# Fitting a nanobody to a DUF559 protein

How does a binder grip a surface where oily side chains lie among charged ones? Covering nonpolar atoms is favorable, but covering a charge strips away its water, a cost that a polar partner must repay. This is the problem posed by our target, a DUF559 domain-containing protein from an unclassified Asticcacaulis.

Target sequence: MSLPERLLWARLKHRDKGLPVFKRQYPFAPYVFDFYCAKLKLIIEIDGWSHNVGDQPEKDEFRDAFLLERGFEIMRISAQDILSDPDDIADGIYRYTAERVRQRH

Starting nanobody: EVQLVESGGGLVQPGGSLRLSCVGSGRIPYIRSMGWYRQAPGQEPEFLARIKFSGSTNYADSVKGRFTISRDLAKSTVYLQMDYLKPEDTAVYYCNAHYGSGSREAWGQGTQVTVSS

Backbone model:
């Protein structure tokens, strides 16, 4: 598990009443999501160089379209941003998800 | 590709208030930060305010206490409330967003604010 993944998970695994639960390394064959909130169908992916060293960028577009069509939402967060201030990122995720729940997503 | 559109500019008397809005195009659930800049003719652009994904804000000393940045994450919208406006605040106001991996930026086309008697 990469350092950005560890830093973000340490903050997302906290449970608070009224805030959505996240799962780590969530399987959705043929994919595995870095983090997933089932309540909002929100996928969080940590975006580093290896993910976009796309010898197959057309597959990434297909994957995203496939997931979007099935009601998923994808949030791509830079590994650099997580390393710089993981508390900032976690707070933003919690605020975003709270706003989405209030809007009845 | 994020596109930004500002609105809310106009003519106002000294001491007055305006609220600017900046809307991002599309569904963009992660924008690292959004901010406001202004530029008067013949001057360099001036940073005014920035709000991070977490909600943390930062202001230029020249506008602290008079300008307030706020946002709506789900709508990809940032606001600038401007109070106690002075003729020196006359400028084109630009919205800016930092998003995605790396140093990607988006800039709006600007909205004119004129403070005059």
């Amino acid at each position: 598990m990469s350092l950005p993944e560890r830093l973000l998970w340490a903050r997302l695994k906290h449970r608070d009443k009224g805030l959505p639960v996240f799962k780590r390394q969530y399987p959705f064959a043929p994919y595995v999501f870095d983090f997933y909130c089932a309540k909002l169908k929100l996928i969080i992916e940590i975006d580093g160089w290896s993910h976009n060293v796309g010898d197959q960028p057309e597959k990434d577009e297909f994957r995203d379209a496939f997931l979007l069509e099935r009601g998923f939402e994808i949030m791509r967060i830079s590994a650099q941003d997580i390393l710089s201030d993981p508390d900032d990122i976690a707070d933003g995720i919690y605020r975003y998800t709270a706003e989405r729940v209030r809007q009845r997503h | 590709e994020v596109q930004l559109v500002e609105s809310g500019g106009g003519l106002v008397q000294p001491g007055g208030s305006l609220r600017l809005s900046c809307v991002g195009s599309g569904r963009i659930p992660y924008i690292r930060s959004m901010g406001w800049y202004r530029q008067a003719p013949g001057q360099e652009p001036e940073f005014l305010a920035r709000i991070k994904f977490s909600g943390s804000t930062n202001y230029a000393d020249s506008v602290k206490g008079r300008f307030t940045i706020s946002r709506d994450l789900a709508k990809s919208t940032v606001y600038l409330q401007m109070d106690y406006l002075k003729p020196e605040d006359t400028a084109v106001y630009y919205c800016n967003a930092h998003y995605g991996s790396g140093s990607r930026e988006a800039w709006g086309q600007g909205t004119q604010v004129t403070v005059s008697s």

Residues are numbered sequentially along each chain, with no antibody numbering scheme. Every structure and binding verdict here is a computed prediction, untested by experiment.

The nanobody's binding loops, CDR1, CDR2 and CDR3, and part of its framework meet a site built from strands and helices. There the target's nonpolar M75, I77, I89 and I93 lie alongside its acidic E73, D81 and D88. Each step makes one or more swaps in the running best, which at first is the starting nanobody.

## The nonpolar patch and its borders

Step 1. Where does F53I, in CDR2, belong: stronger binder, weaker binder or no change?

Result: A much weaker binder, by prediction. The binder's F53 rests against target M75, I89, G92 and I93, whereas the isoleucine variant cannot be placed reliably on the target. Both side chains are hydrophobic, so the reach and flat shape of the ring probably matter.

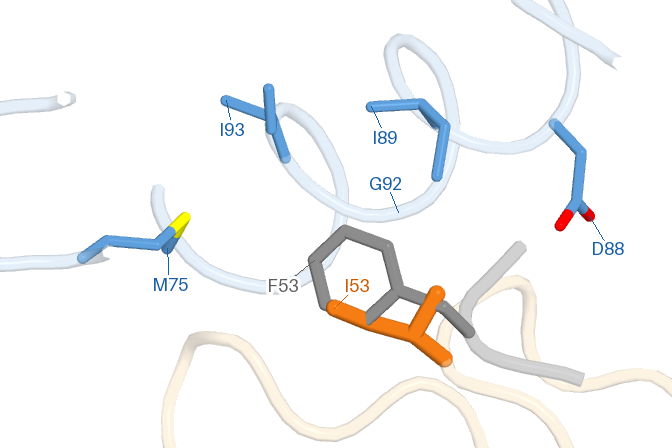
F53I near target M75, I89, G92 and I93, with the old side chain gray, the new one orange and target residues blue. Only one of the repeated predictions is pictured each time, with dashes for its possible hydrogen bonds; the text follows the consensus of the predictions, so the two can differ.

Step 2. Do R27W, Y30R, R32H and F53V together weaken binding?

Result: Yes, predicted binding falls sharply. In the running best, binder R27 and R32 form salt bridges with target E73 and D81, while binder Y30 and F53 cover the nonpolar patch. With all four replaced, no dependable complex emerges, and the blame cannot be divided among them.

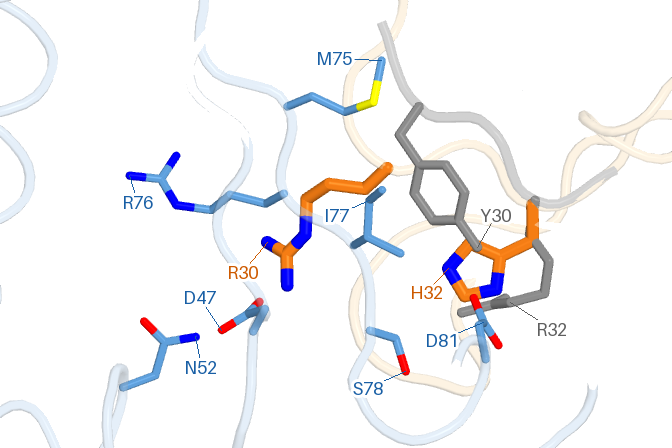
Y30R and R32H, laid onto the earlier design's pose, near target M75, R76, I77 and D81.

Step 3. A quick question: does Y30F, in CDR1, make the nanobody bind better?

Result: No, it is predicted to bind far worse. Binder Y30 lies against target M75, R76, I77 and I89 and hydrogen-bonds to target D81. Phenylalanine lacks only the hydroxyl, yet the variant's placement becomes uncertain. This suggests that the bond to the aspartate helps anchor the loop.

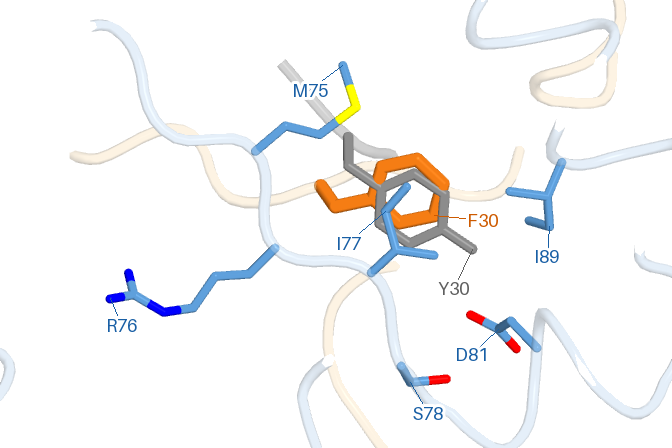
Y30F beside target M75, I77, D81 and I89.

Step 4. Does the F53L variant outperform the running best?

Result: No, it underperforms badly in the prediction. No trustworthy arrangement replaces the ring's contacts with target M75, I89, G92 and I93. Leucine branches farther from the backbone than isoleucine, so the trouble in step 1 seems to go beyond where the side chain forks.

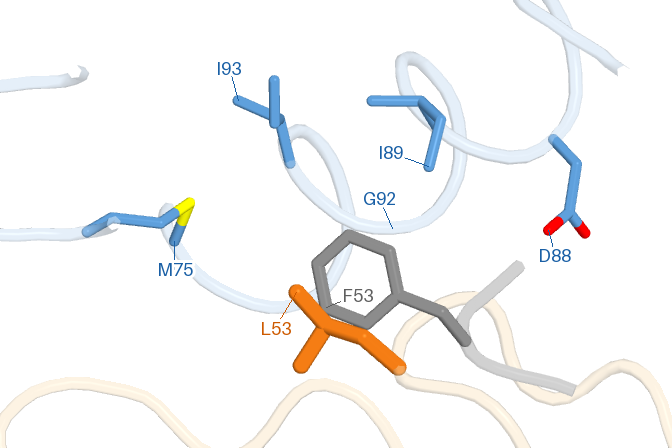
F53L among target M75, I89, G92 and I93.

Step 5. Would you class P29E as stronger, weaker or unchanged?

Result: Far weaker, as modelled. Binder P29 nestles against target M75 and Y96, and the glutamate variant has no reliable bound position. A likely reason is that a carboxylate suits these neighbors poorly, especially with the target's acidic E73 nearby.

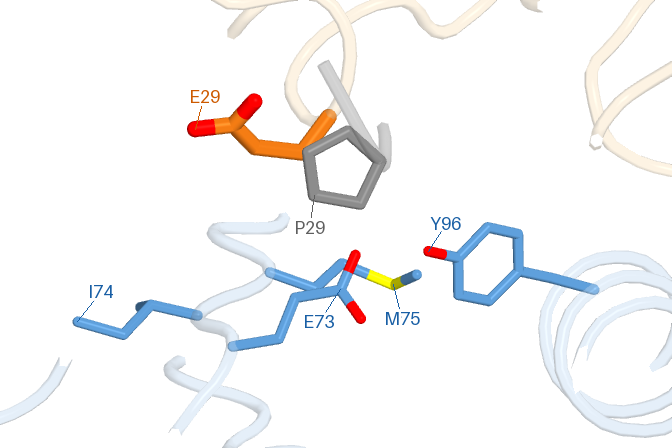
P29E, superimposed on the earlier design's pose, near target E73, M75 and Y96.

Step 6. Does combining Y30L, F53Y, S54Y and S101N weaken binding?

Result: Yes, predicted binding drops. The swaps alter both binder rings on the patch, along with binder S54 and S101, which hydrogen-bond to target D88 and D47 respectively. The new complex is too uncertain to read, so contacts cannot explain why this loss is milder than that from Y30F alone.

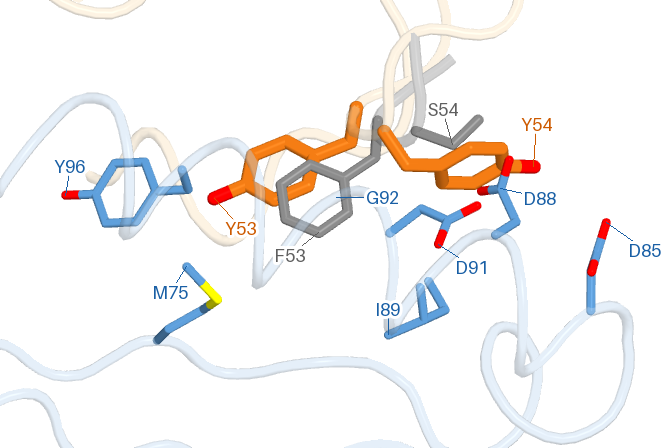
S54Y and F53Y, laid onto the earlier design's pose, near target M75, D88, I89 and G92.

Step 7. Does the nanobody bind better with P29Y, K52R, F53N and G100A?

Result: No, it is expected to bind much worse. Beforehand, binder P29 touches target M75 and Y96, binder K52 pairs with target D88, and binder G100 grazes target S78. Afterward there is no credible fit. Putting polar asparagine in place of the binder's F53 is a plausible cause, though this step does not isolate it.

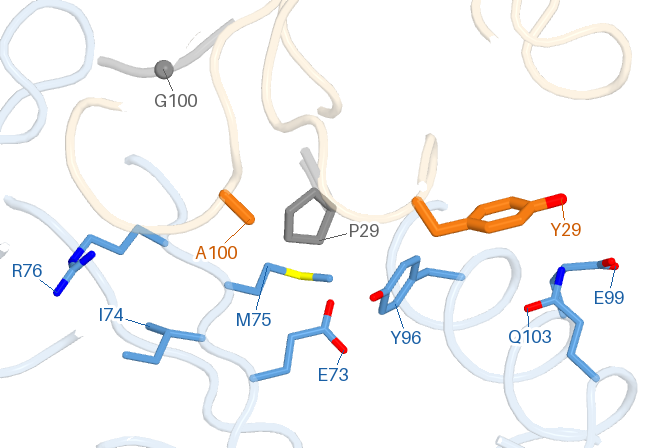
P29Y and G100A with target E73, M75, R76 and Y96.

## CDR2 and the acidic helix

Step 8. Does S56R outperform the running best, still the starting nanobody?

Result: Yes, it is predicted to outperform, and the swap is carried forward. Binder S56 scarcely reaches target D88, but the longer, positively charged arginine forms a salt bridge with it. This stretch of the target is rich in aspartates, so complementary charge probably explains the gain.

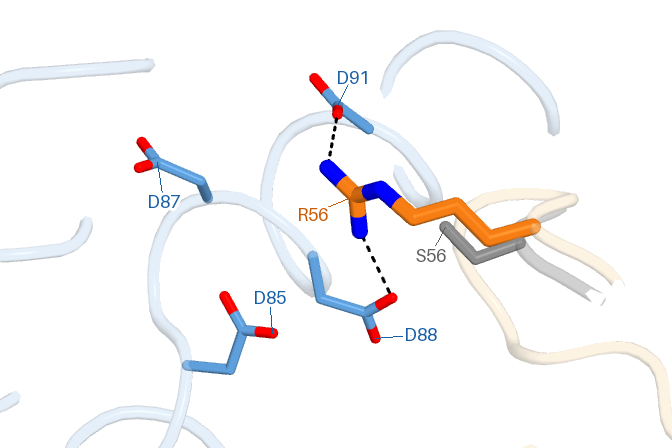
S56R near target D85, D87, D88 and D91.

Step 9. Which bin takes S54G: stronger binder, weaker binder or no change?

Result: A much stronger binder in the prediction, so the swap joins the running best. Binder S54 touches and hydrogen-bonds to target D88, with a backbone hydrogen bond to target R95. Glycine bonds to both through its backbone, and binder K52 now presses against target D88. Removing the side chain may let the loop settle closer to the helix, helped by glycine's wider range of backbone angles.

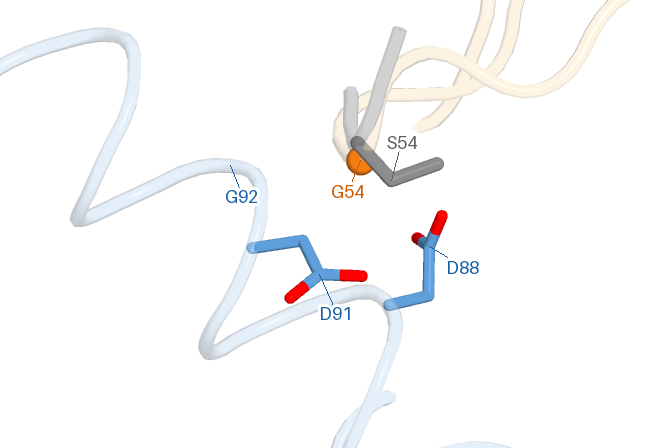
S54G beside target D88, D91 and G92.

## The edges of the interface

Step 10. Do P29V, R32K, N58T and S103G weaken binding?

Result: No, they strengthen predicted binding, and all four are kept. Binder P29 by now touches only target M75, whereas valine also meets target E73 and Y96. Binder K32 preserves the salt bridge to target D81, and binder positions 58 and 103 make no lasting contact before or after.

Elsewhere, binder A74 gains contact with target Q103, and binder R27 regains its salt bridge to target E73 while approaching the target's like-charged R100. Valine's broader packing may drive the improvement, but it is not tested alone.

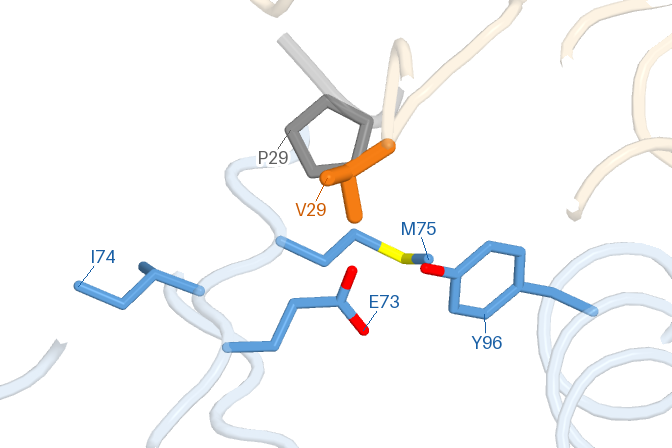
P29V beside target E73, I74, M75 and Y96.

Step 11. A quick check: does H98I, in CDR3, improve binding?

Result: No, computed binding stays about the same, and the swap is not kept. Neither side chain holds a steady contact with the target, which probably explains the indifference. Binder R27 moves away from target R100 and binder L73 loses its packing against target R95, with little net effect.

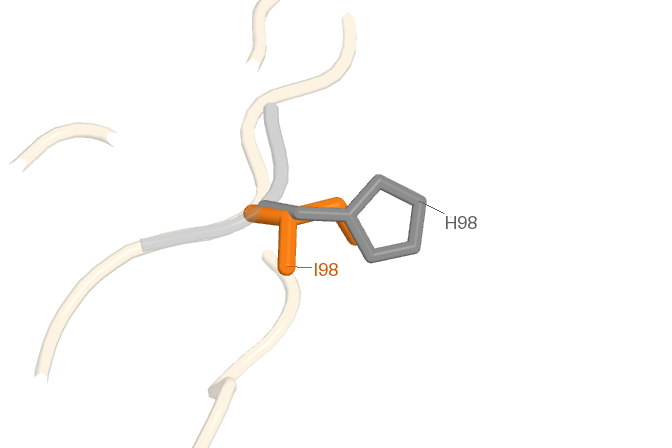
H98I, with no target residue close enough to be drawn.

## Across CDR1 and CDR2

Step 12. Does a variant with K52M, F53Y, G55A and S101Y outperform the running best?

Result: No, it falls far short in the prediction. Binder K52 at this stage forms a salt bridge with target D85 and leans on target D88, while methionine only brushes the latter. Binder Y53 keeps most of the patch but loses target M75, and binder A55 rests on target R95. Binder Y101 meets target G48 and W49, giving up serine's contacts with target D47, R76, I77 and S78.

The salt bridge from binder R27 to target E73 also disappears. Any of these losses could contribute.

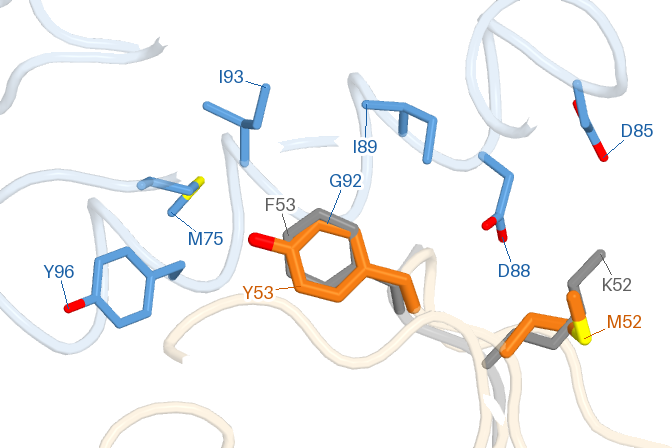
F53Y and K52M with target M75, D85, D88 and I89.

Step 13. How would you sort R27K, Y30K, F53K and G55D together: stronger, weaker or unchanged?

Result: Much weaker, as computed. The variant finds no convincing position on the target. Lysines replace the binder rings that cover target M75, I77 and I89, as well as the arginine paired with target E73, while an aspartate arrives near target D88. Burying charge and bringing acids together are both plausible costs.

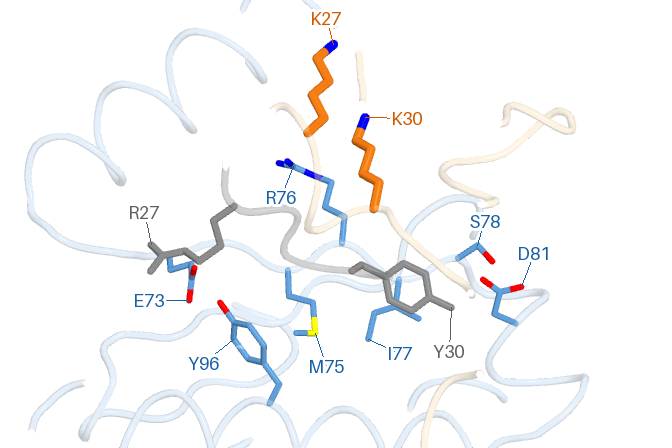
Y30K and R27K, overlaid on the earlier design's pose, near target E73, M75, I77 and D81.

Step 14. Is binding weakened by V29Y, Y30H, K52N and G54H?

Result: Yes, severely, according to the prediction. The swaps disturb the binder's packing on target M75 and Y96, its hydrogen bond to target D81, its salt bridge to target D85 and its close backbone approach to target D88. Crowding at binder positions 29 and 54 is possible, but there is no reliable complex to confirm it.

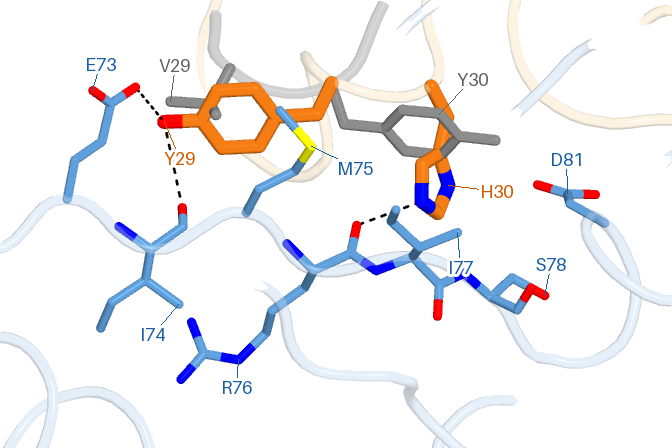
Y30H and V29Y near target E73, M75, I77 and D81.

Step 15. Does F53L, now made in the updated running best, help the nanobody bind?

Result: No, modelled binding is again far worse. Binder F53 still sits on target M75, I89, G92 and I93, and leucine again leaves the docking uncertain. The gains elsewhere apparently cannot make up for the ring.

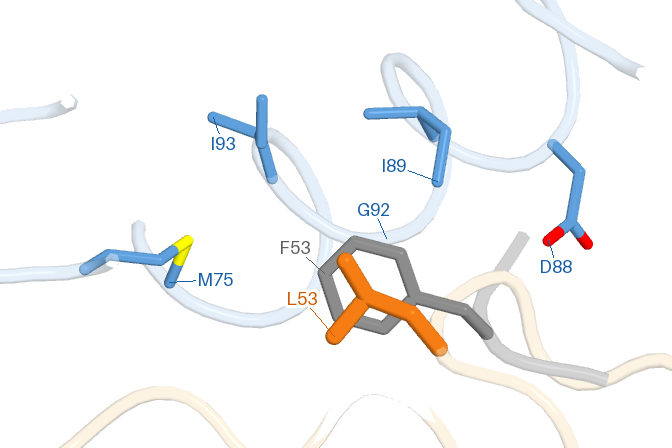
F53L with target M75, D88, I89, G92 and I93.

Step 16. Does G55A on its own outperform the running best?

Result: No, the two are predicted to perform alike, so glycine stays. Binder G55 skims target D88 and R95, and alanine's methyl group settles against that arginine. There seems to be room for it, but an added contact need not bring a benefit.

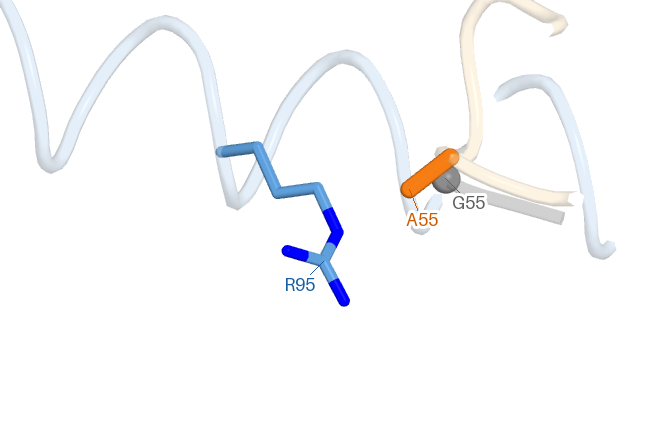
G55A beside target R95.

## CDR3 and the strands

Step 17. Is S101M a stronger binder, a weaker binder or no different?

Result: A weaker binder, by prediction. Binder S101 hydrogen-bonds to target D47 and fits against target R76, I77 and S78. Methionine still touches target D47, I77 and S78 but loses the hydrogen bond. Binder R27 also loses its salt bridge to target E73, and binder A74 parts from target Q103. The missing hydroxyl may be responsible, or the larger side chain may nudge the whole nanobody.

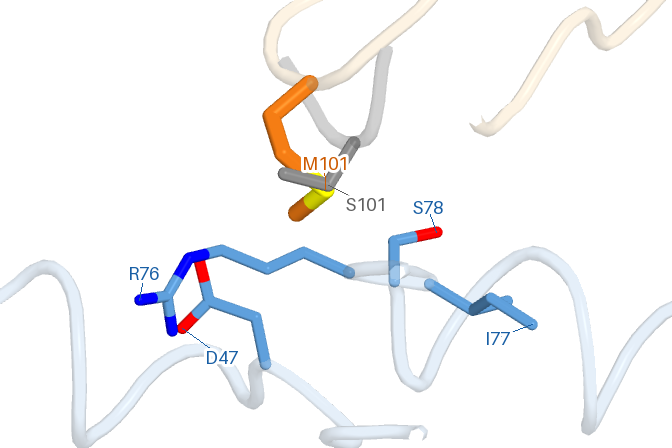
S101M near target D47, R76, I77 and S78.

## The whole interface

The best design carries P29V, R32K, S54G, S56R, N58T and S103G. It is predicted to bind far better than the starting nanobody, and its interface is modelled with confidence.

Final nanobody: EVQLVESGGGLVQPGGSLRLSCVGSGRIVYIKSMGWYRQAPGQEPEFLARIKFGGRTTYADSVKGRFTISRDLAKSTVYLQMDYLKPEDTAVYYCNAHYGSGGREAWGQGTQVTVSS

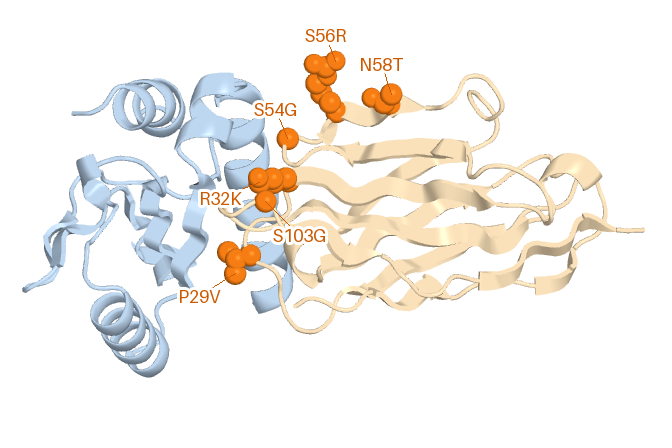
The final complex, with the target pale blue, the binder pale orange and side chains that differ from the start as orange spheres.

What does this target want from a binder? At the center, the predictions favor phenylalanine at binder position 53, over target M75, I89, G92 and I93, and tyrosine at binder position 30, hydrogen-bonded to target D81. Every variant that replaces either fares worse, even when the swap looks conservative.

Along the acidic helix, they favor glycine at binder position 54, with positive side chains nearby. Binder K52 pairs with target D85. Binder R56 helps when introduced, although its salt bridge to target D88 is not among the final contacts.

Toward the strands, the favored design has a small hydrogen-bonding serine at binder position 101, facing target D47, and a compact nonpolar valine at binder position 29, though valine's advantage is seen only alongside other swaps. Binder R27 and K32 answer the charges of target E73 and D81, while the framework's L73 and A74 rest on the helix around target E99.

The predictions argue against trading either central ring for an aliphatic side chain, placing charge against the nonpolar patch, or putting bulk where a small residue already makes a hydrogen bond.